The target is a Ner winged helix-turn-helix DNA-binding domain-containing protein from Erythrobacteraceae: MEQHDHIKWLLRTKGTSLSEIAKSLGLSPTGVTQVSKGRARSKRVENAIAEATGLKPSQLWPEKYPQHAETN

The starting binder is a nanobody (VHH): QVQLVETGGGLVQAGGSLRLSCAASGSSFSSYDMGWFRQAPGKEREFVATIFARGGTTYYADSVKGRFTISRDNGKNMVYLQMHSLKPEDTAIYYCAARLDDRYSSSAYRVYWGQGTQVTVSS

Predicted starting complex, target first:
């Protein structure tokens, strides 16, 4: 919840949103939202969100990206 | 509309401490999420810290974790950034920001910015 709100915060400060990211990827807003909440995995979506926020995926989803995790 | 006023910036030696304050206009802002961002010369504005209205959950940029603490006083509509172990790379203009849930406007989501306060860390 707070992680998802944090992502929306950062995207808005960059002039974009999860809806805009979904549109640019040709994906549903619901699917992108589930990835943002950490409830679903998609390397493509996670990388797009990370790039748009200016943060690394490990900063956005620490539980999903341990220091020894594979780079997927 | 909404005003955010930062204070507490200044010149400090590396390893030193500084506390920034942000006063938000109107009591409605104490109910919203608050944040600190910074911009060094020639760089894009970057995220520093966020504190949510509900539950007081906090997030920090990796570069400041363990050194900076964001807090809020909802009774005074104040947000603070306590900075310890300051480094020259922390030198920047620090901006207070508020996320307003804008269901009463044509925009469903908006961020408001203060004017910024300069922090300079000398070695």
């Amino acid at each position: 919840m707070e992680q998802h709100d944090h992502i929306k915060w950062l995207l808005r400060t960059k002039g974009t949103s999860l809806s805009e990211i979904a549109k640019s990827l040709g994906l549903s807003p619901t699917g992108v939202t589930q990835v943002s909440k950490g409830r679903a995995r998609s390397k493509r979506v996670e990388n797009a969100i990370a790039e748009a926020t200016g943060l690394k995926p490990s900063q956005l989803w620490p539980e999903k990206y341990p220091q020894h995790a594979e780079t997927n | 509309q909404v005003q955010l006023v930062e204070t507490g910036g200044g010149l400090v030696q590396a390893g030193g401490s500084l506390r920034l304050s942000c006063a938000a206009s109107g009591s409605s802002f104490s109910s919203y999420d608050m944040g600190w961002f910074r911009q060094a010369p020639g760089k894009e504005r970057e995220f520093v810290a966020t504190i949510f209205a509900r539950g007081g959950t906090t997030y920090y940029a990796d570069s400041v974790k363990g050194r900076f603490t964001i807090s809020r006083d909802n009774g005074k509509n104040m947000v603070y950034l306590q900075m310890h172990s300051l480094k020259p790379e922390d030198t920047a203009i620090y901006y207070c920001a508020a996320r307003l849930d804008d269901r009463y406007s044509s925009s469903a989501y908006r961020v408001y910015w203060g004017q910024g306060t300069q922090v300079t860390v000398s070695s």

The site is mainly the target's N-terminal helix, with Gln59 nearby. Target Trp9 lies at its centre, against binder Asp33, Phe37, Thr50, Phe52, Ala97, Arg99 and Val111. The binder's CDR2 covers the start of the helix around His6, while its CDR3 reaches Lys8, Arg12 and Thr13. Numbering is sequential along each chain, not by an antibody scheme, and replacements are always in the binder. All structures and outcomes here are computed, and none has been tested experimentally.

## Design 1

Phe52 to Leu in CDR2 accompanies Val111 to Leu in CDR3. The phenylalanine lies against target Asp5, His6 and Trp9, the valine against Trp9, Arg12 and Thr13. The design ranks about the same as the start and is not kept. It docks differently, with Leu111 over target Glu2, Asp5, His6 and Trp9 and Leu52 grazing Thr13, so the tie says little about leucine in the original pose.

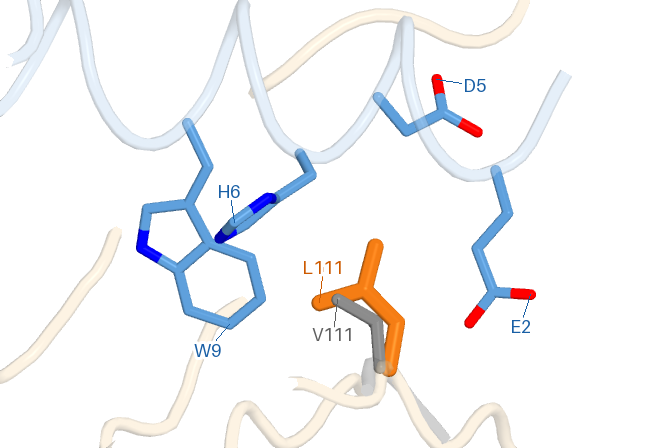
Val111 to Leu near target Glu2, Asp5, His6 and Trp9, with the old binder laid onto the new pose (old side chain gray, new orange, target blue). Dashes in these pictures mark polar contacts in a single prediction; the text follows the consensus of the predictions, so the two can differ.

## Design 2

Arg99 to Gly removes a CDR3 side chain that rests on target Trp9. This is predicted to strengthen binding and becomes the best design so far. Gly99 hardly reaches Trp9, but binder Thr50 now packs against target His6 and hydrogen-bonds to it. Shedding a long, positive side chain near target Lys8 and Arg12 may let the helix settle closer.

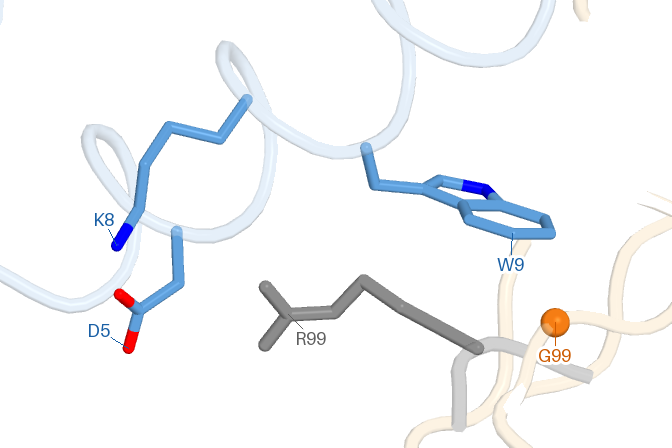
Arg99 to Gly, with target Asp5, Lys8 and Trp9.

## Design 3

Phe52 to Val shrinks the side chain on target Asp5, His6 and Trp9, while Thr57 to Asp changes a CDR2 residue with no persistent contact. The design ranks far worse and has no reliable pose. Valine may cover too little of the helix, or the new charge may repel target Glu2.

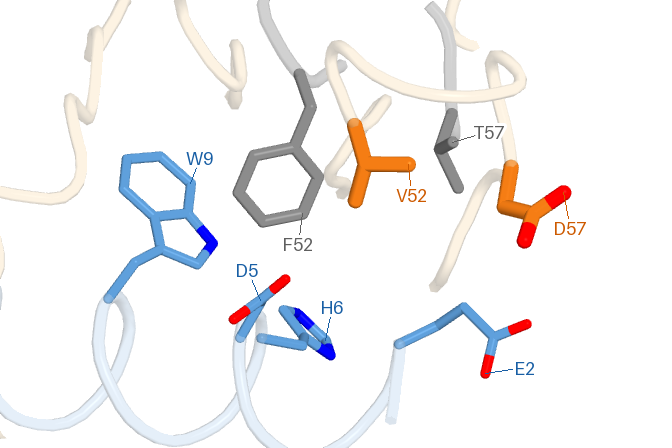
Phe52 to Val and Thr57 to Asp, with target Glu2, Asp5, His6 and Trp9.

## Design 4

Tyr59 to Ser removes a CDR2 side chain that packs on target Gln3 and His6 and hydrogen-bonds to the Glu2 backbone. With it comes Ser107 to Asp, at a CDR3 position brushing Arg12. Binding is predicted to be much weaker. The pose shifts, Ser59 only skims His6, and Asp107 finds no lasting partner. Serine keeps a hydroxyl but probably lacks the reach to use it.

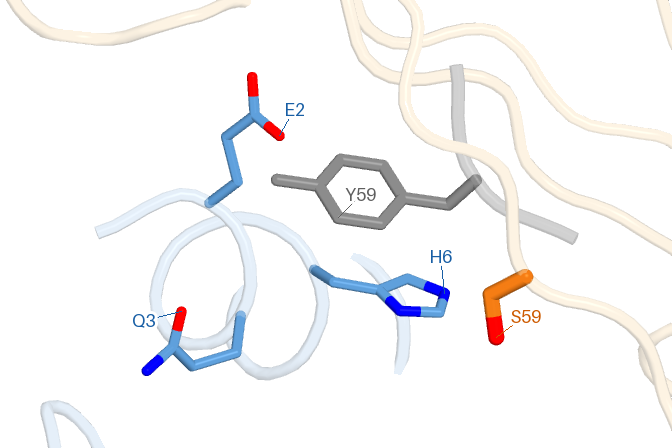
Tyr59 to Ser, with target Glu2, Gln3 and His6.

## Design 5

Asp33 to Tyr puts a ring in CDR1, where the aspartate just grazes target Trp9. The ranking is essentially unchanged, and Asp33 stays. Tyr33 packs on Asp5 and Trp9, but binder Phe52 loses Trp9, so one contact seems merely to displace another.

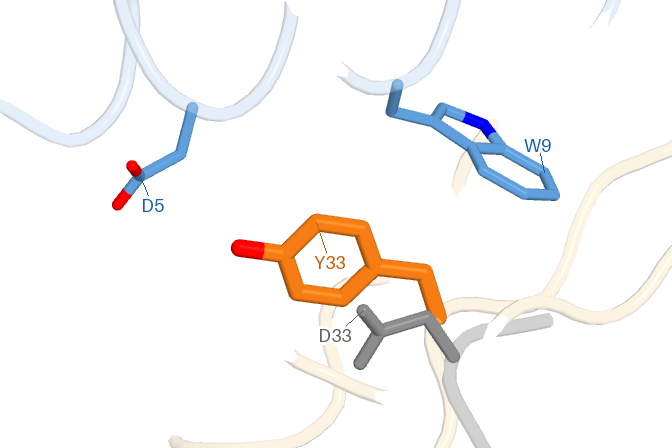
Asp33 to Tyr, with target Asp5 and Trp9.

## Design 6

Tyr59 to Leu and Val111 to Gln alter both ends of the interface, the tyrosine on target Glu2, Gln3 and His6 and the valine on Trp9, Arg12 and Thr13. The pair is predicted to weaken binding greatly, and no pose is dependable. Leucine cannot supply the tyrosine's hydrogen bond, and glutamine is polar where valine offered a greasy surface. Either could be responsible.

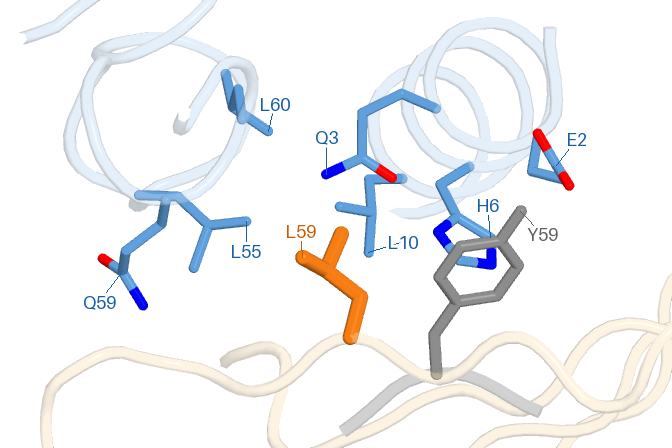
Tyr59 to Leu, with target residues including Glu2, Gln3, His6 and Leu10.

## Design 7

Ala98 to Pro and Gly99 to Asn change neighbouring CDR3 residues that each lightly touch target Trp9. The result ranks far worse, without a convincing pose. Proline restricts the backbone and asparagine restores bulk, so the loop may no longer fit beside the tryptophan.

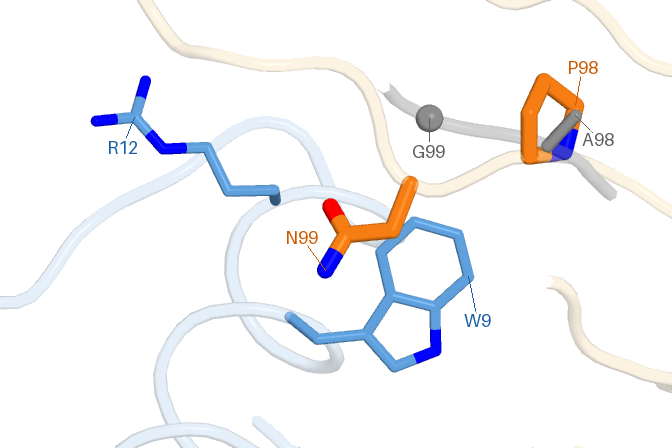
Gly99 to Asn and Ala98 to Pro, laid onto the earlier pose, with target Trp9 and Arg12.

## Design 8

Tyr59 to Ile replaces the side chain on target Glu2, Gln3 and His6, and Tyr109 to Phe takes the hydroxyl off a CDR3 ring resting on Arg12. This design is predicted to bind more weakly. Ile59 keeps only His6, Phe109 scarcely meets Arg12, and binder Phe52 loses Trp9. The missing hydrogen bond to Glu2 plausibly contributes.

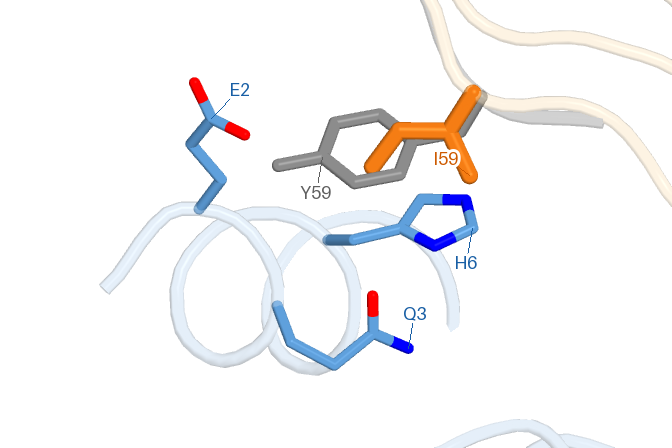
Tyr59 to Ile, with target Glu2, Gln3 and His6.

## Design 9

Asp33 to Val and Met34 to Val change CDR1 residues that both sit at the fringe of target Trp9. The design ranks better and is carried forward. Val33 now packs on Trp9, Val34 remains marginal, and binder Phe52 loses its contact with that ring. Valine may suit the tryptophan's surface, but Tyr33 made a similar trade without gain, and the credit could belong to Val34.

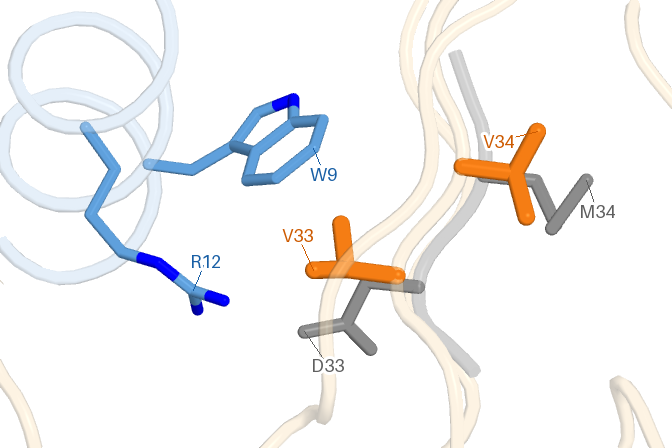
Asp33 to Val and Met34 to Val, with target Trp9 and Arg12.

## Design 10

Phe52 to Leu is paired with Tyr109 to Leu. Here the phenylalanine covers target Asp5 and His6, and the tyrosine only brushes Arg12. Predicted binding hardly changes, and neither replacement is kept. Both leucines make glancing contacts, but binder Tyr59 gains a hydrogen bond to the Gln3 backbone and binder Asp102 a salt bridge to Lys8, perhaps offsetting the lost packing.

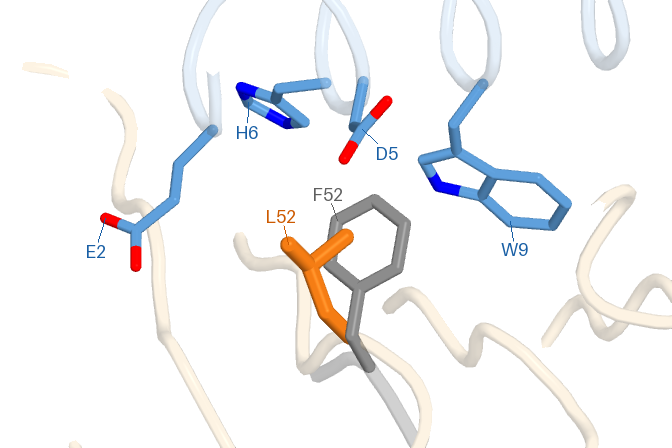
Phe52 to Leu, with target Glu2, Asp5, His6 and Trp9.

## Design 11

Val33 to Asp restores the original residue against target Trp9, and Tyr109 to Lys replaces the ring at the edge of Arg12. The combination is predicted to bind more tightly and becomes the best design so far. Asp33 packs on Trp9, and Lys109 stays peripheral. Elsewhere in the binder, Phe52 regains Trp9, Arg54 meets target Met1, and Tyr59 hydrogen-bonds to the Met1 backbone. CDR2 appears better seated, though the contacts do not show which replacement causes this.

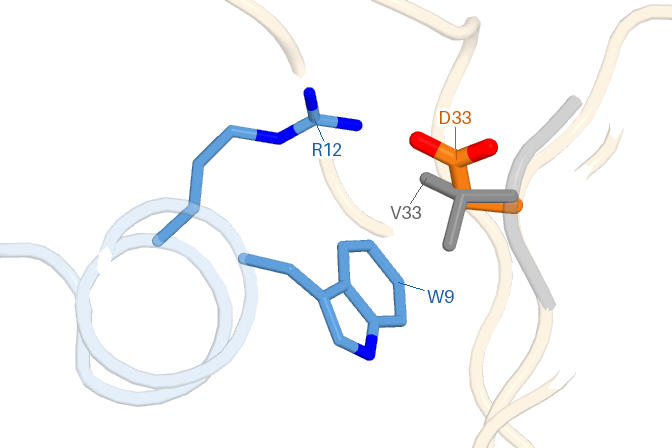
Val33 to Asp, with target Trp9 and Arg12.

## Design 12

Thr50 to Ser trims a CDR2 residue that packs on and hydrogen-bonds to target His6 and Trp9. Phe52 to Asn replaces the ring spanning Met1, Asp5, His6 and Trp9. The design ranks far worse, and its pose is uncertain. Both replacements remove nonpolar surface from the core of the site, a likely cause.

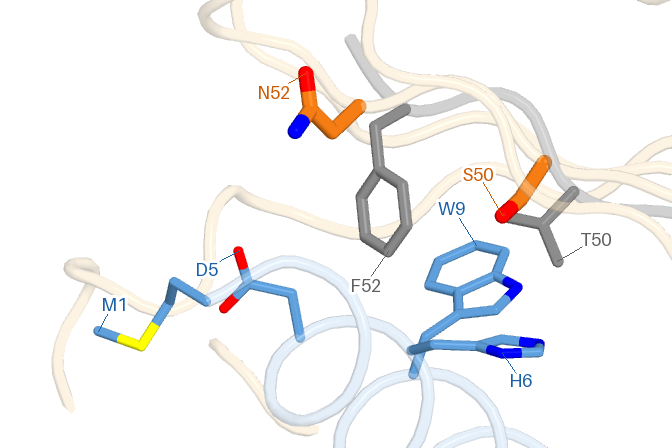
Thr50 to Ser and Phe52 to Asn, with target Met1, Asp5, His6 and Trp9.

## Design 13

Asp33 to Asn neutralises the residue on target Trp9, while Phe52 to Leu removes the ring on Met1, Asp5, His6 and Trp9. Together they are predicted to weaken binding. Asn33 still packs on Trp9, but Leu52 only skims Asp5 and His6, and binder Thr57 and Tyr59 let go of Met1. Leucine at 52 appeared in earlier ties, so any cost it carries seems to depend on its surroundings.

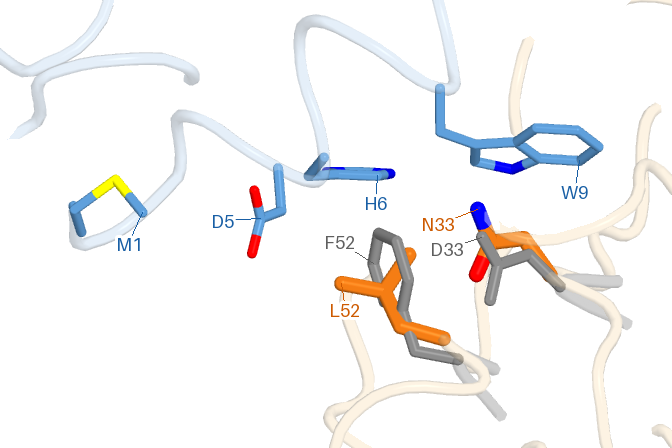
Phe52 to Leu and Asp33 to Asn, with target Met1, Asp5, His6 and Trp9.

## Design 14

Tyr59 to Arg replaces the residue bonded to the backbone of target Met1 and Glu2, and Val111 to Ser the one lying on Trp9, Arg12 and Thr13. Predicted binding is much weaker, with no trustworthy pose. Losing packing at both ends of the helix may be too much.

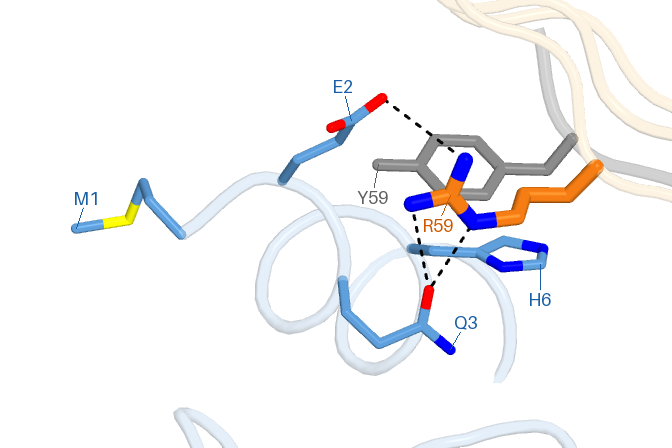
Tyr59 to Arg, with target Met1, Glu2, Gln3 and His6.

## Design 15

Tyr59 to Asp changes the same contact with the target's N-terminus, alongside Gly99 to Ser at the margin of Trp9 and Arg12. This ranks far worse and yields no credible pose. A short acid probably suits the neighbourhood of target Glu2 poorly, and serine may crowd position 99.

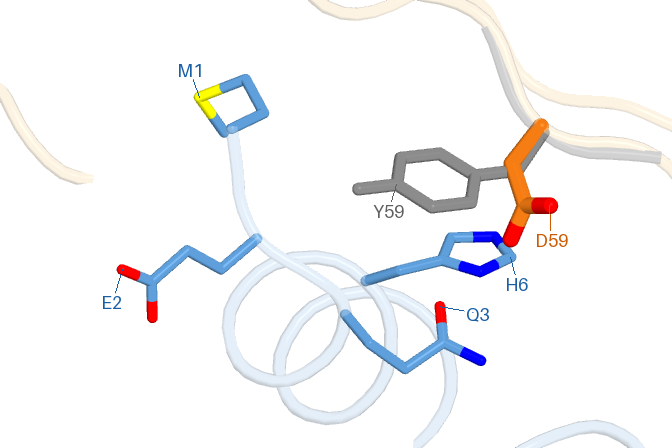
Tyr59 to Asp, laid onto the earlier pose, with target Met1, Glu2, Gln3 and His6.

## Design 16

Tyr59 to Arg, again at the contact with target Met1, Glu2, Gln3 and His6, now comes with Arg110 to Ser, at a CDR3 position grazing Arg12. The design is predicted to bind more weakly. Arg59 hydrogen-bonds to Gln3 and the Met1 backbone and packs on His6, while Ser110 stays marginal. However, binder Thr50 loses His6 and binder Phe47 loses Leu55, suggesting that arginine has the tyrosine's reach without its fit. The smaller setback than in design 14 hints that Val111 matters.

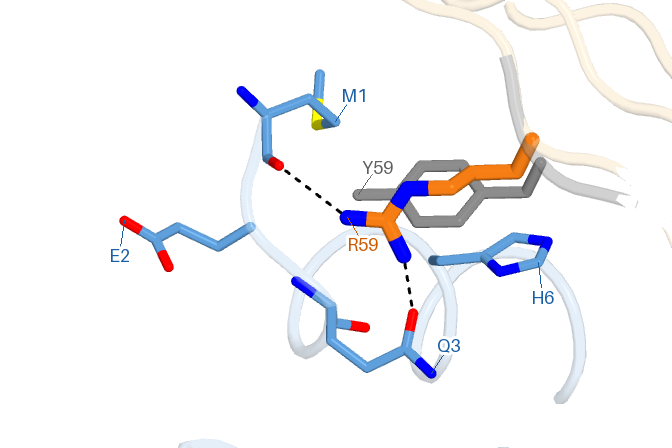
Tyr59 to Arg, with target Met1, Glu2, Gln3 and His6.

## What the target wants

Design 11 is the best overall, ranking far better than the start with a confidently modelled interface. Its net replacements are Met34 to Val, Arg99 to Gly and Tyr109 to Lys.

Final sequence: QVQLVETGGGLVQAGGSLRLSCAASGSSFSSYDVGWFRQAPGKEREFVATIFARGGTTYYADSVKGRFTISRDNGKNMVYLQMHSLKPEDTAIYYCAAGLDDRYSSSAKRVYWGQGTQVTVSS

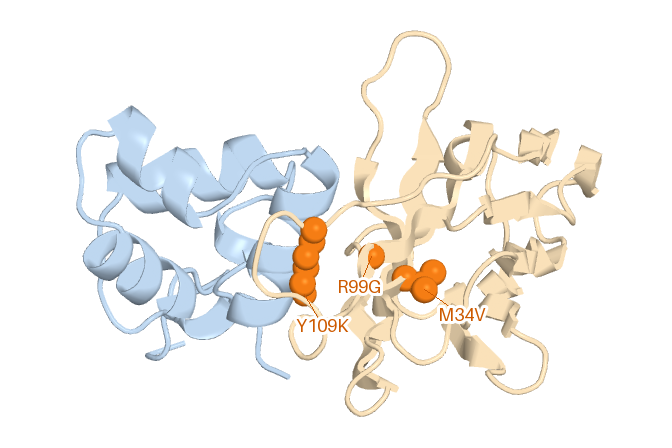
The final complex, with the target pale blue, the binder pale orange and side chains that differ from the start as orange spheres.

The predictions favor a close, largely nonpolar fit around target His6 and Trp9. Binder Thr50 packs on and hydrogen-bonds to both, Phe52 covers them with its ring, and Tyr59 holds the N-terminal backbone. Compact, hydrophobic Val111 and framework Phe37, Phe47 and Trp113 extend the packing to target Leu10 and Thr13, while acidic Asp102 pairs with Lys8 and Arg12.

Glycine is favored at binder position 99, the only gain traced to a single replacement. Positions 33 and 109 appear more tolerant. The predictions argue against replacing Tyr59, putting valine or asparagine at 52, making 111 polar, or adding bulk or rigidity at 98 and 99, although each of these was tested only alongside another replacement.